# Reshaping a minibinder against ribosomal protein bL9c

The target is bL9c, a large ribosomal subunit protein from the red algal order Nemaliales. Its site spans helices, strands and neighbouring loops, and the binder is a 64-residue miniprotein that faces it with two helices.

Target sequence, possibly a single domain: MSKKNIKLILNFNHKHLGQAGTIITVSQGYARNYLIPNNIAEQPTRKRLHYLAQLKNKETILQKQKQTQATNIKAQLETIYKFSIKRKVSDNNTIFGSITDKDVADTINLATGINLEKNQIELPLIKNTGLYDLNINLVSTVNAKIRLQVLPETI

Starting binder: DEDEEEFKKFLLRLLDFLDKIQKELIKLFRKMYKSDNPELMEIFRILFEIIDKMEDIAMELLSQ

Computed backbone of the complex, before any changes:
């Protein structure tokens, strides 16, 4: 008997065979006597191969949409470039209290409607009025670089 | 002394005025952004840059 290999689509994640939805190459005996009867893998039909290609394309489209949204947000934030927060000051332009990631996120949301999570904002320690550089992480490859101006609150 | 204090008060009022203008400009920018008009977007970019530079100068003068 000659040994023959066949291709199957794996239905479940498998420690030795790979990820669910991938094509595996196995011996015909292993496929017929174990994998197919137990529904661990199944024969790749034209319809199922087309379906798997559609799923991969859909994932690619979603990733492209996320990138496009991040680029749009970056463009808006960097066009405005500077956002301001007013704080009461004590002596020597020292601010009362602190400025948090939430304060910055709220300021940007109020101005632009853009929602940011606290962990997206890289904020230096702010003790005084002045100008501060901020980095906003939108996706792993897209960052917005903006400024925060801390102004004294006037009467 | 008195002149210096009045100049600092003027700079603080200027900063407050520029902050108010910027907030109104952001509201207009937000309304107009979806028009996808590149000439209009360039006008906004220039206006934001002008306000930013004026605030930078005022803050620098206050630190003296």
């Amino acid at each position: 008997m000659s040994k023959k290999n066949i291709k199957l689509i794996l239905n479940f994640n498998h420690k030795h065979l790979g990820q669910a939805g991938t094509i595996i190459t196995v011996s015909q005996g292993y496929a017929r006597n174990y994998l197919i009867p137990n529904n661990i893998a199944e024969q790749p039909t034209r319809k199922r191969l087309h379906y798997l290609a559609q799923l991969k394309n859909k994932e690619t489209i979603l990733q492209k949409q996320k990138q496009t949204q991040a680029t749009n947000i970056k463009a808006q934030l960097e066009t405005i470039y500077k956002f301001s927060i007013k704080r009461k000051v004590s002596d020597n332009n020292t601010i009362f209290g602190s400025i948090t990631d939430k304060d910055v996120a709220d300021t940007i949301n109020l101005a632009t409607g853009i929602n940011l999570e606290k962990n997206q904002i890289e904020l230096p320690l702010i003790k005084n009025t002045g100008l501060y550089d901020l980095n906003i992480n939108l996706v792993s490859t897209v960052n917005a670089k903006i400024r925060l101006q801390v102004l004294p609150e006037t009467i | 002394d008195e002149d210096e204090e009045e100049f600092k008060k003027f700079l603080l009022r200027l900063l407050d005025f520029l902050d108010k203008i910027q907030k109104e400009l952001i509201k207009l920018f937000r309304k107009m952004y979806k028009s996808d008009n590149p000439e209009l977007m360039e006008i906004f970019r220039i206006l934001f840059e002008i306000i930013d530079k004026m605030e930078d100068i005022a803050m620098e003068l206050l630190s003296q």

Every structure here is computed, and every binding outcome is inferred from those structures without measurement. Each trial mutates the reference, the best design so far, and is compared with it. Mutations always belong to the binder.

## Trial 1: Tyr33→Ser/Glu55→Tyr

What follows from Tyr33→Ser/Glu55→Tyr? The variant is predicted to bind more weakly, so the start remains the reference. In helix 1, Ser33 loses tyrosine's contacts with target Asn72 and Gln76. In helix 2, Tyr55 reaches target Leu151 but gives up the salt bridge to Lys82. Bridges to target Lys86 also vanish.

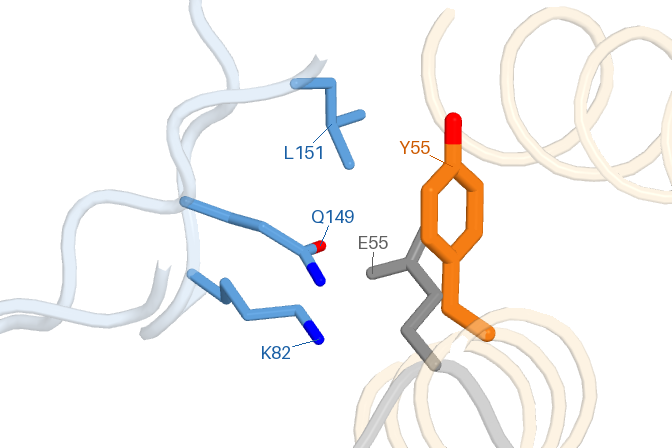
Glu55→Tyr near Lys82, Gln149 and Leu151, with the old side chain gray, the new one orange and target residues blue. Here and below, any dashes link polar atoms that lie close in one sampled model; the description keeps to bonds found in a majority of the models.

## Trial 2: Ile26→Val/Tyr33→Asn/Phe48→Val

How does Ile26→Val/Tyr33→Asn/Phe48→Val fare? It is expected to be a far weaker binder and is dropped. Ile26 and Phe48 both cover target Ile80, so shrinking them may strip a hydrophobic patch, but the variant cannot be placed reliably enough to tell.

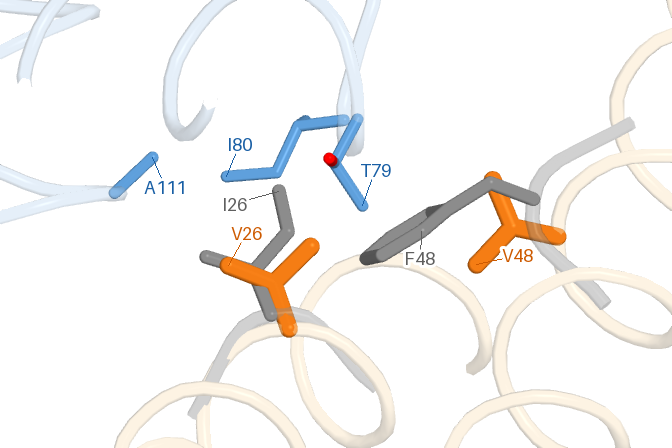
Ile26→Val/Phe48→Val beside target Thr79, Ile80 and Ala111.

## Trial 3: Arg30→Met

What does Arg30→Met do in helix 1? Predicted binding becomes much tighter, making this the new reference. Arginine hydrogen-bonds to the backbone of target Thr112, whereas methionine settles against Gln76, Thr112 and Ile114. A flexible nonpolar chain probably suits this partly hydrophobic surface better than a charge.

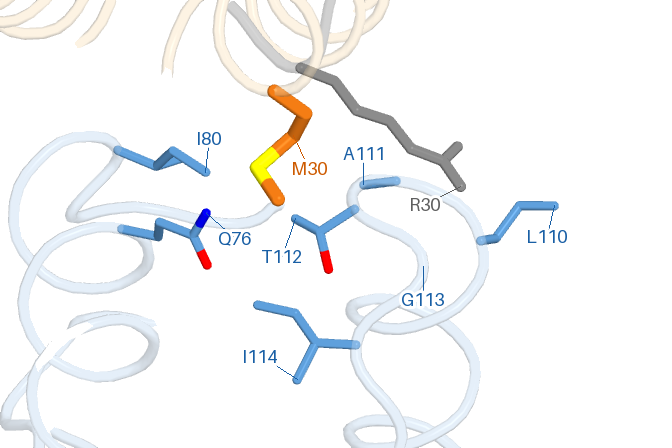
Arg30→Met among target Gln76, Thr112 and Ile114.

## Trial 4: Asp19→Ser

Does Asp19→Ser matter? Predicted binding is essentially unchanged, and the reference stays. Serine only grazes target Lys86, with which aspartate forms a salt bridge, suggesting that this charge pair contributes little.

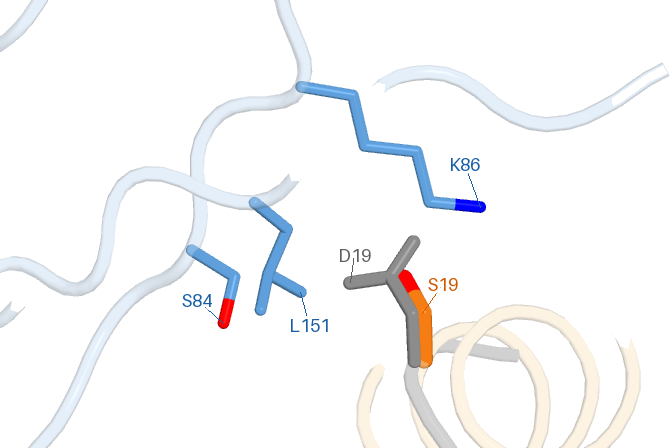
Asp19→Ser near target Ser84, Lys86 and Leu151.

## Trial 5: Gln22→His/Ile26→Thr/Met59→His

What comes of Gln22→His/Ile26→Thr/Met59→His? The design is predicted to bind more tightly and becomes the reference. His22 moves a backbone hydrogen bond from target Lys82 to Ile80, while the smaller Thr26 still touches Ile80 and Ala111. In helix 2, His59 trades methionine's contacts with target Leu151 and Pro152 for Gly130, Leu131 and a hydrogen bond to Gln149. Histidine's ability to both pack and hydrogen-bond may help, though no mutation is isolated.

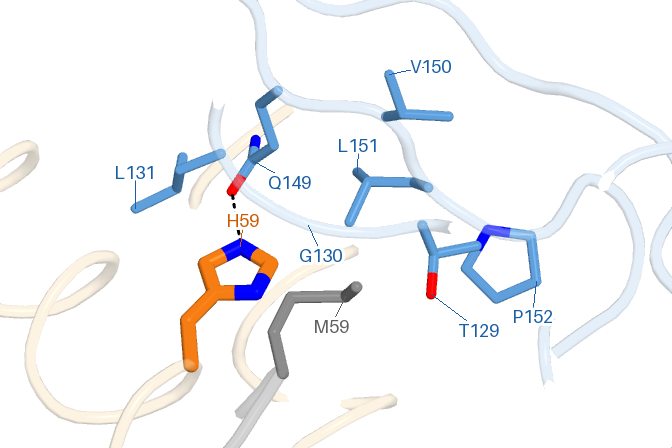
Met59→His with target Gly130, Leu131, Gln149, Leu151 and Pro152.

## Trial 6: Phe29→Gln

What is the effect of Phe29→Gln? A much weaker binder is expected, and phenylalanine stays. Its ring lies across Gln76, Thr79 and Ile80 of the target helix, while glutamine merely brushes the latter two. This patch apparently needs broad nonpolar cover.

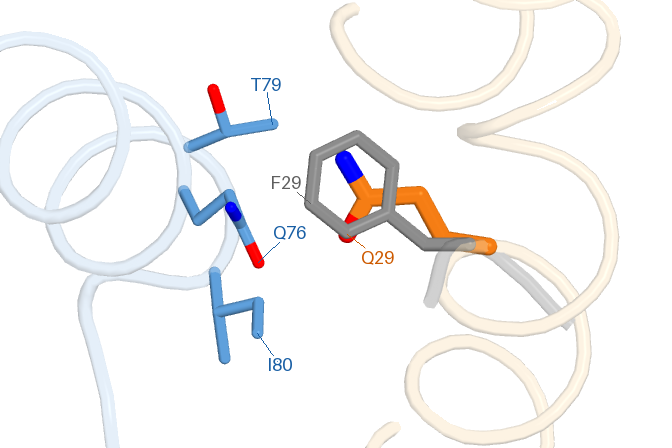
Phe29→Gln facing target Gln76, Thr79 and Ile80.

## Trial 7: Asp16→Phe/Asp52→Asn

Where does Asp16→Phe/Asp52→Asn lead? It is expected to be a stronger binder, and both mutations enter the reference. Phe16 exchanges a salt bridge to target Lys86 for packing against Lys86, Pro152, Glu153 and Ile155. Asn52 keeps aspartate's backbone hydrogen bond with target Lys82 and adds bonds to Lys82 and the Ile80 backbone. Unlike a carboxylate, its amide can donate to a backbone carbonyl. Either change could account for the gain.

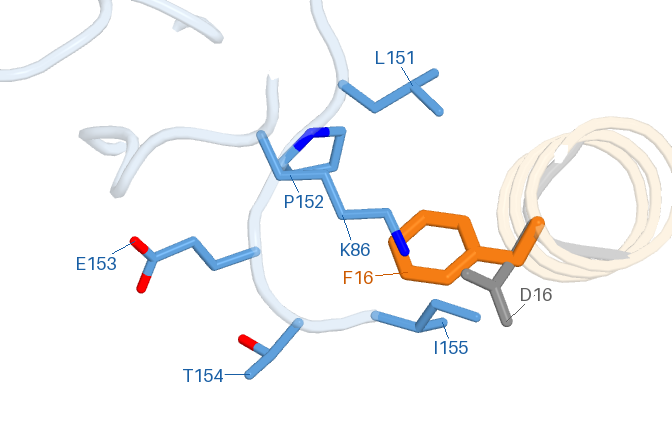
Asp16→Phe beside target Lys86, Pro152, Glu153 and Ile155.

## Trial 8: Lys9→Glu/Arg13→Val/Phe48→Trp

How does Lys9→Glu/Arg13→Val/Phe48→Trp compare? It is predicted to bind far more weakly and is set aside. Positions 9 and 13 remain near target Ile155, and Trp48 still meets Thr79 and Ile80. However, binder Asn52 loses hydrogen bonds to Ile80 and Lys82, perhaps because the larger ring shifts helix 2.

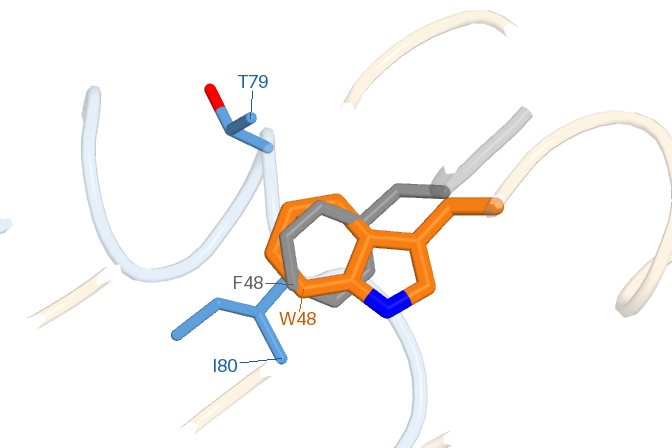
Phe48→Trp against target Thr79 and Ile80.

## Trial 9: Phe16→Thr/Glu55→Thr/Asp56→His

What happens with Phe16→Thr/Glu55→Thr/Asp56→His? Expected binding holds about level, leaving the reference in place. Thr16 loses most of the ring's packing. Positions 55 and 56 surrender their salt bridges to target Lys82, and His56 hydrogen-bonds to Arg147 in place of another bridge. Binder Asp19 now pairs with Lys82, which may compensate.

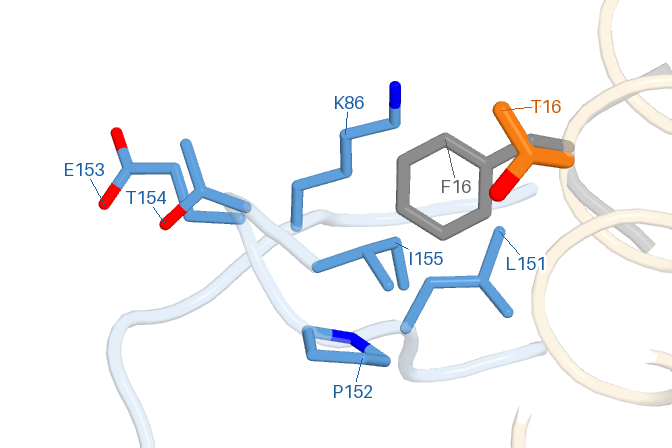
Phe16→Thr near target Lys86, Pro152, Glu153 and Ile155.

## Trial 10: Tyr33→Arg

Does Tyr33→Arg change anything? The prediction shows a comparable binder, so tyrosine is retained. Both side chains rest against target Gln76, suggesting that this contact needs no aromatic ring.

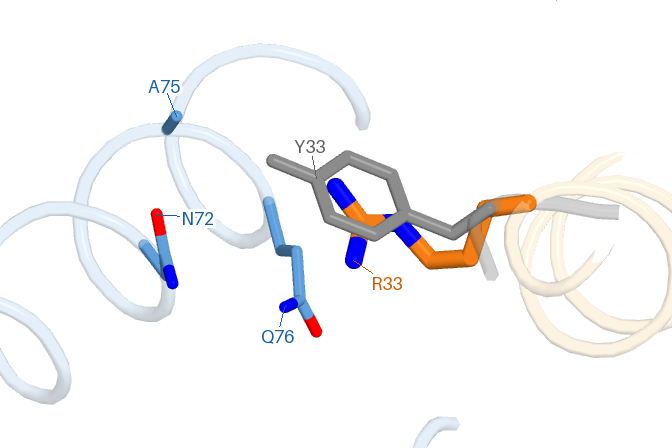
Tyr33→Arg near target Asn72, Ala75 and Gln76.

## Trial 11: Leu14→Ile/Tyr33→Lys

And Leu14→Ile/Tyr33→Lys? Predicted binding again hardly moves, and neither mutation is kept. Position 14 has no lasting target contact with either residue, and lysine's long chain reaches target Gln76 as tyrosine does.

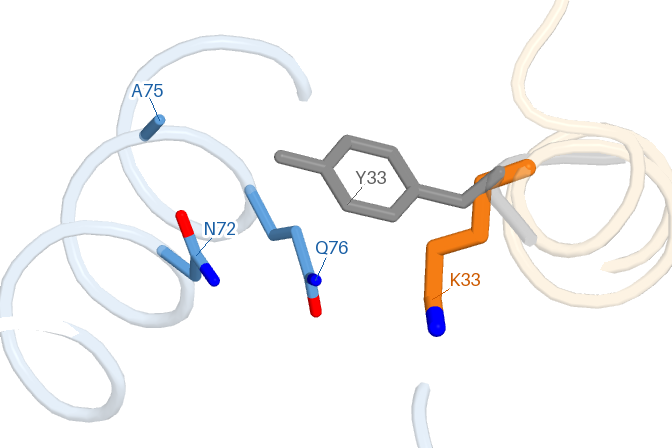
Tyr33→Lys near target Asn72, Ala75 and Gln76.

## Trial 12: Phe48→Thr/Asn52→Tyr/His59→Met

What results from Phe48→Thr/Asn52→Tyr/His59→Met, all in helix 2? Weaker binding is predicted, so the reference stands. Thr48 no longer reaches target Ile80, Tyr52 touches Tyr81 without asparagine's hydrogen bonds, and Met59 loses the bond to Gln149. Any of these losses could contribute.

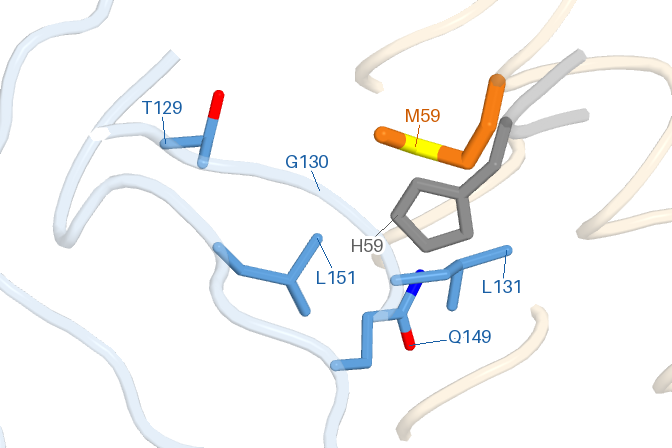
His59→Met beside target Gly130, Leu131 and Gln149.

## Trial 13: Thr26→Phe/Tyr33→Phe/Asp56→Ser

How does Thr26→Phe/Tyr33→Phe/Asp56→Ser perform? It is expected to be a weaker binder and is discarded. Phe26 keeps target Ile80 but swaps Ala111 for Thr112, and Phe33 loses Gln76. Ser56 replaces salt bridges to target Lys82 and Arg147 with a hydrogen bond to Arg147. Trial 9 tolerates a similar loss at 56, hinting that helix 1 bears the cost.

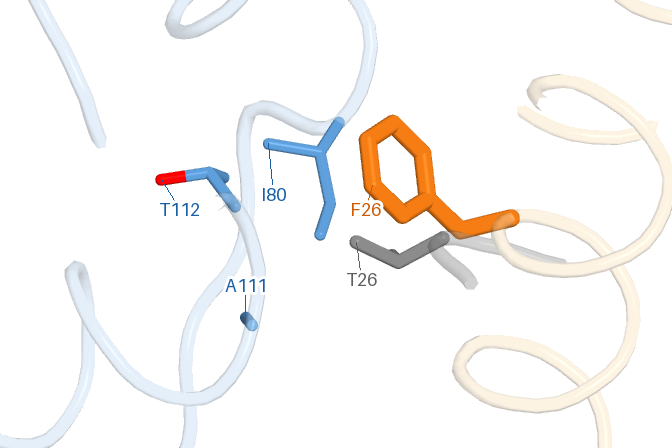
Thr26→Phe among target Ile80, Ala111 and Thr112.

## Trial 14: Lys23→Leu

What does Lys23→Leu bring? Predicted binding stays much the same, as does the reference. Leucine removes a positive charge near target Lys86 and touches Ala111, while binder Leu12 loses target Ile155. The repulsion may be mild, or the changes may cancel.

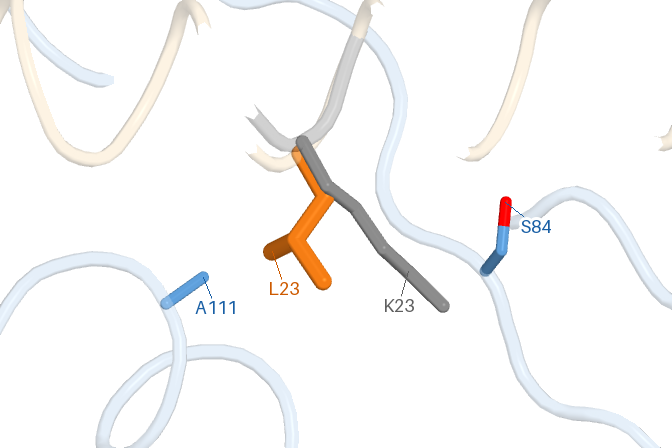
Lys23→Leu near target Ser84 and Ala111.

## Trial 15: Arg45→Ala/Phe48→Leu

What about Arg45→Ala/Phe48→Leu? A binder of similar strength is expected, and the reference is unchanged. Position 45 only skims target Thr79 either way. Leu48 loses Thr79 but still covers Ile80, so a sizeable aliphatic chain seems an adequate substitute.

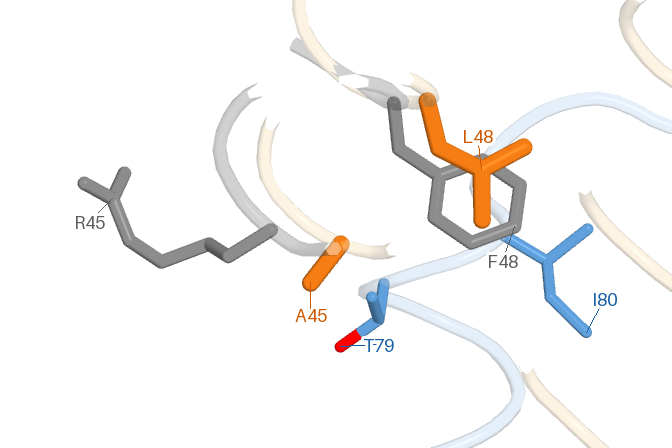
Arg45→Ala/Phe48→Leu beside target Thr79 and Ile80.

## Trial 16: Arg13→Val/Phe48→Gln

How does Arg13→Val/Phe48→Gln turn out? The variant is predicted to bind more weakly and is not adopted. Val13 preserves contact with target Ile155. Gln48 loses Thr79 and sets a polar amide against Ile80, whose backbone bond to binder Asn52 disappears. That mismatch is a plausible cause, though Val13 is never tested alone.

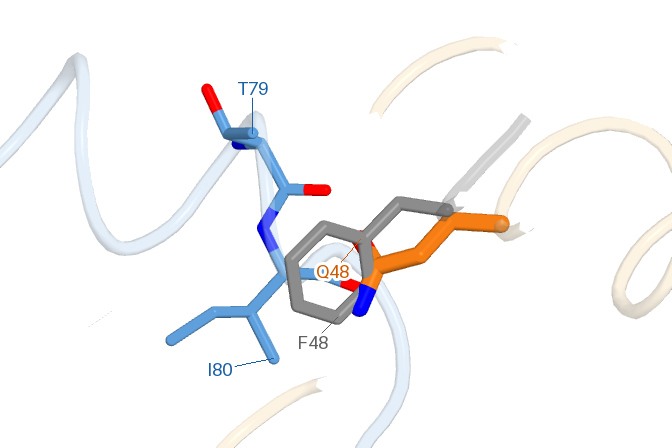
Phe48→Gln facing target Thr79 and Ile80.

## Trial 17: Lys9→Ser/Leu15→Trp/Phe16→Trp

What does Lys9→Ser/Leu15→Trp/Phe16→Trp yield? Expected binding is about equal, so the reference holds. Ser9 loses a marginal contact with target Ile155. Trp15 keeps Leu151 and hydrogen-bonds to Gln149, while Trp16 spreads along the target's tail and bonds to the Pro152 backbone. Lost hydrogen bonds from binder Asn52 and His59 may offset these additions.

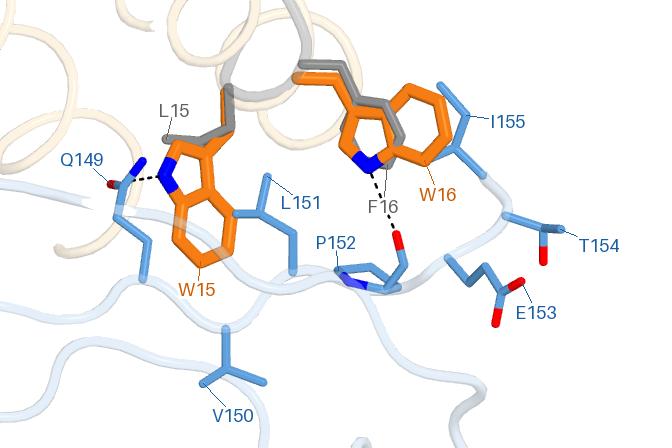
Leu15→Trp/Phe16→Trp along target Gln149 through Ile155.

## Trial 18: Asp19→Ser/Phe48→Arg

What is the outcome of Asp19→Ser/Phe48→Arg? It is expected to be a far weaker binder and is rejected. Ser19 keeps the hydrogen bond to target Ser84 but loses Leu151. Arg48 loses Thr79 and brings a charge to Ile80, whose bond to binder Asn52 breaks. Since Ser19 is neutral on an earlier reference, arginine is the likelier cause.

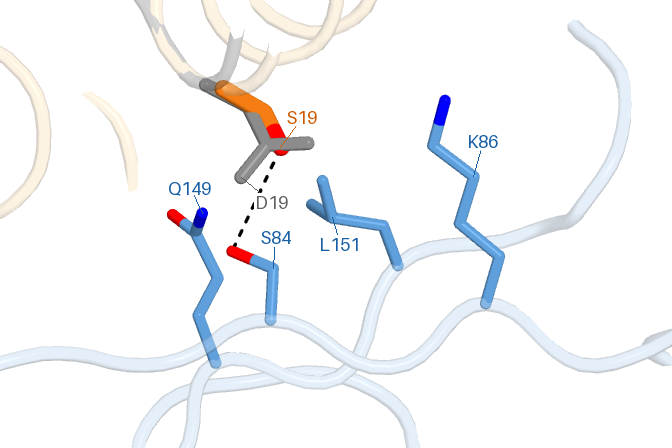
Asp19→Ser near target Ser84, Lys86, Gln149 and Leu151.

## The resulting design

The best design comes from trial 7 and carries Asp16→Phe/Gln22→His/Ile26→Thr/Arg30→Met/Asp52→Asn/Met59→His. It is predicted to bind far more tightly than the start, with a confidently modelled interface.

Final binder: DEDEEEFKKFLLRLLFFLDKIHKELTKLFMKMYKSDNPELMEIFRILFEIINKMEDIAHELLSQ

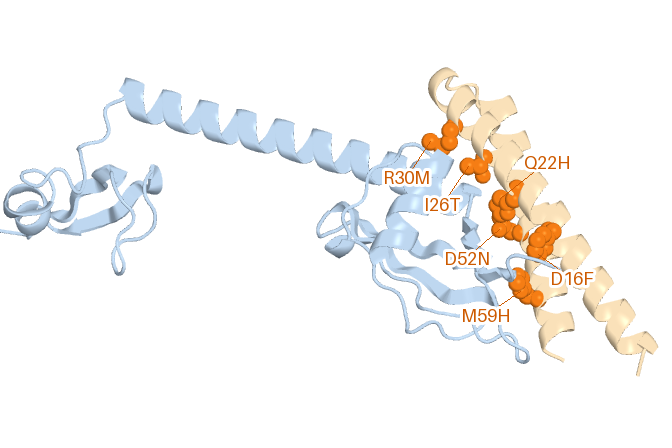
The whole final complex, with the target pale blue, the binder pale orange and side chains that differ from the start as orange spheres.

## What this target wants

The predictions favor nonpolar cover for target Gln76, Thr79, Ile80 and Thr112: phenylalanine at binder position 29, methionine at 30, and phenylalanine or leucine at 48. They disfavor glutamine at 29. Designs with small, polar, charged or tryptophan side chains at 48 all fare worse, although always alongside other mutations.

Around this core, the predictions favor hydrogen-bonding side chains, with His22 and Asn52 at the target's Ile80 backbone and His59 at Gln149, together with a compact residue at 26. This evidence comes from combined mutations. Position 16 accommodates an aromatic ring against the target's tail without clearly requiring one, and 33 accepts long, polar-tipped chains. The salt bridges to target Lys82 and Lys86 appear negotiable, so the predictions give priority to packing around Ile80 and the hydrogen bonds beside it.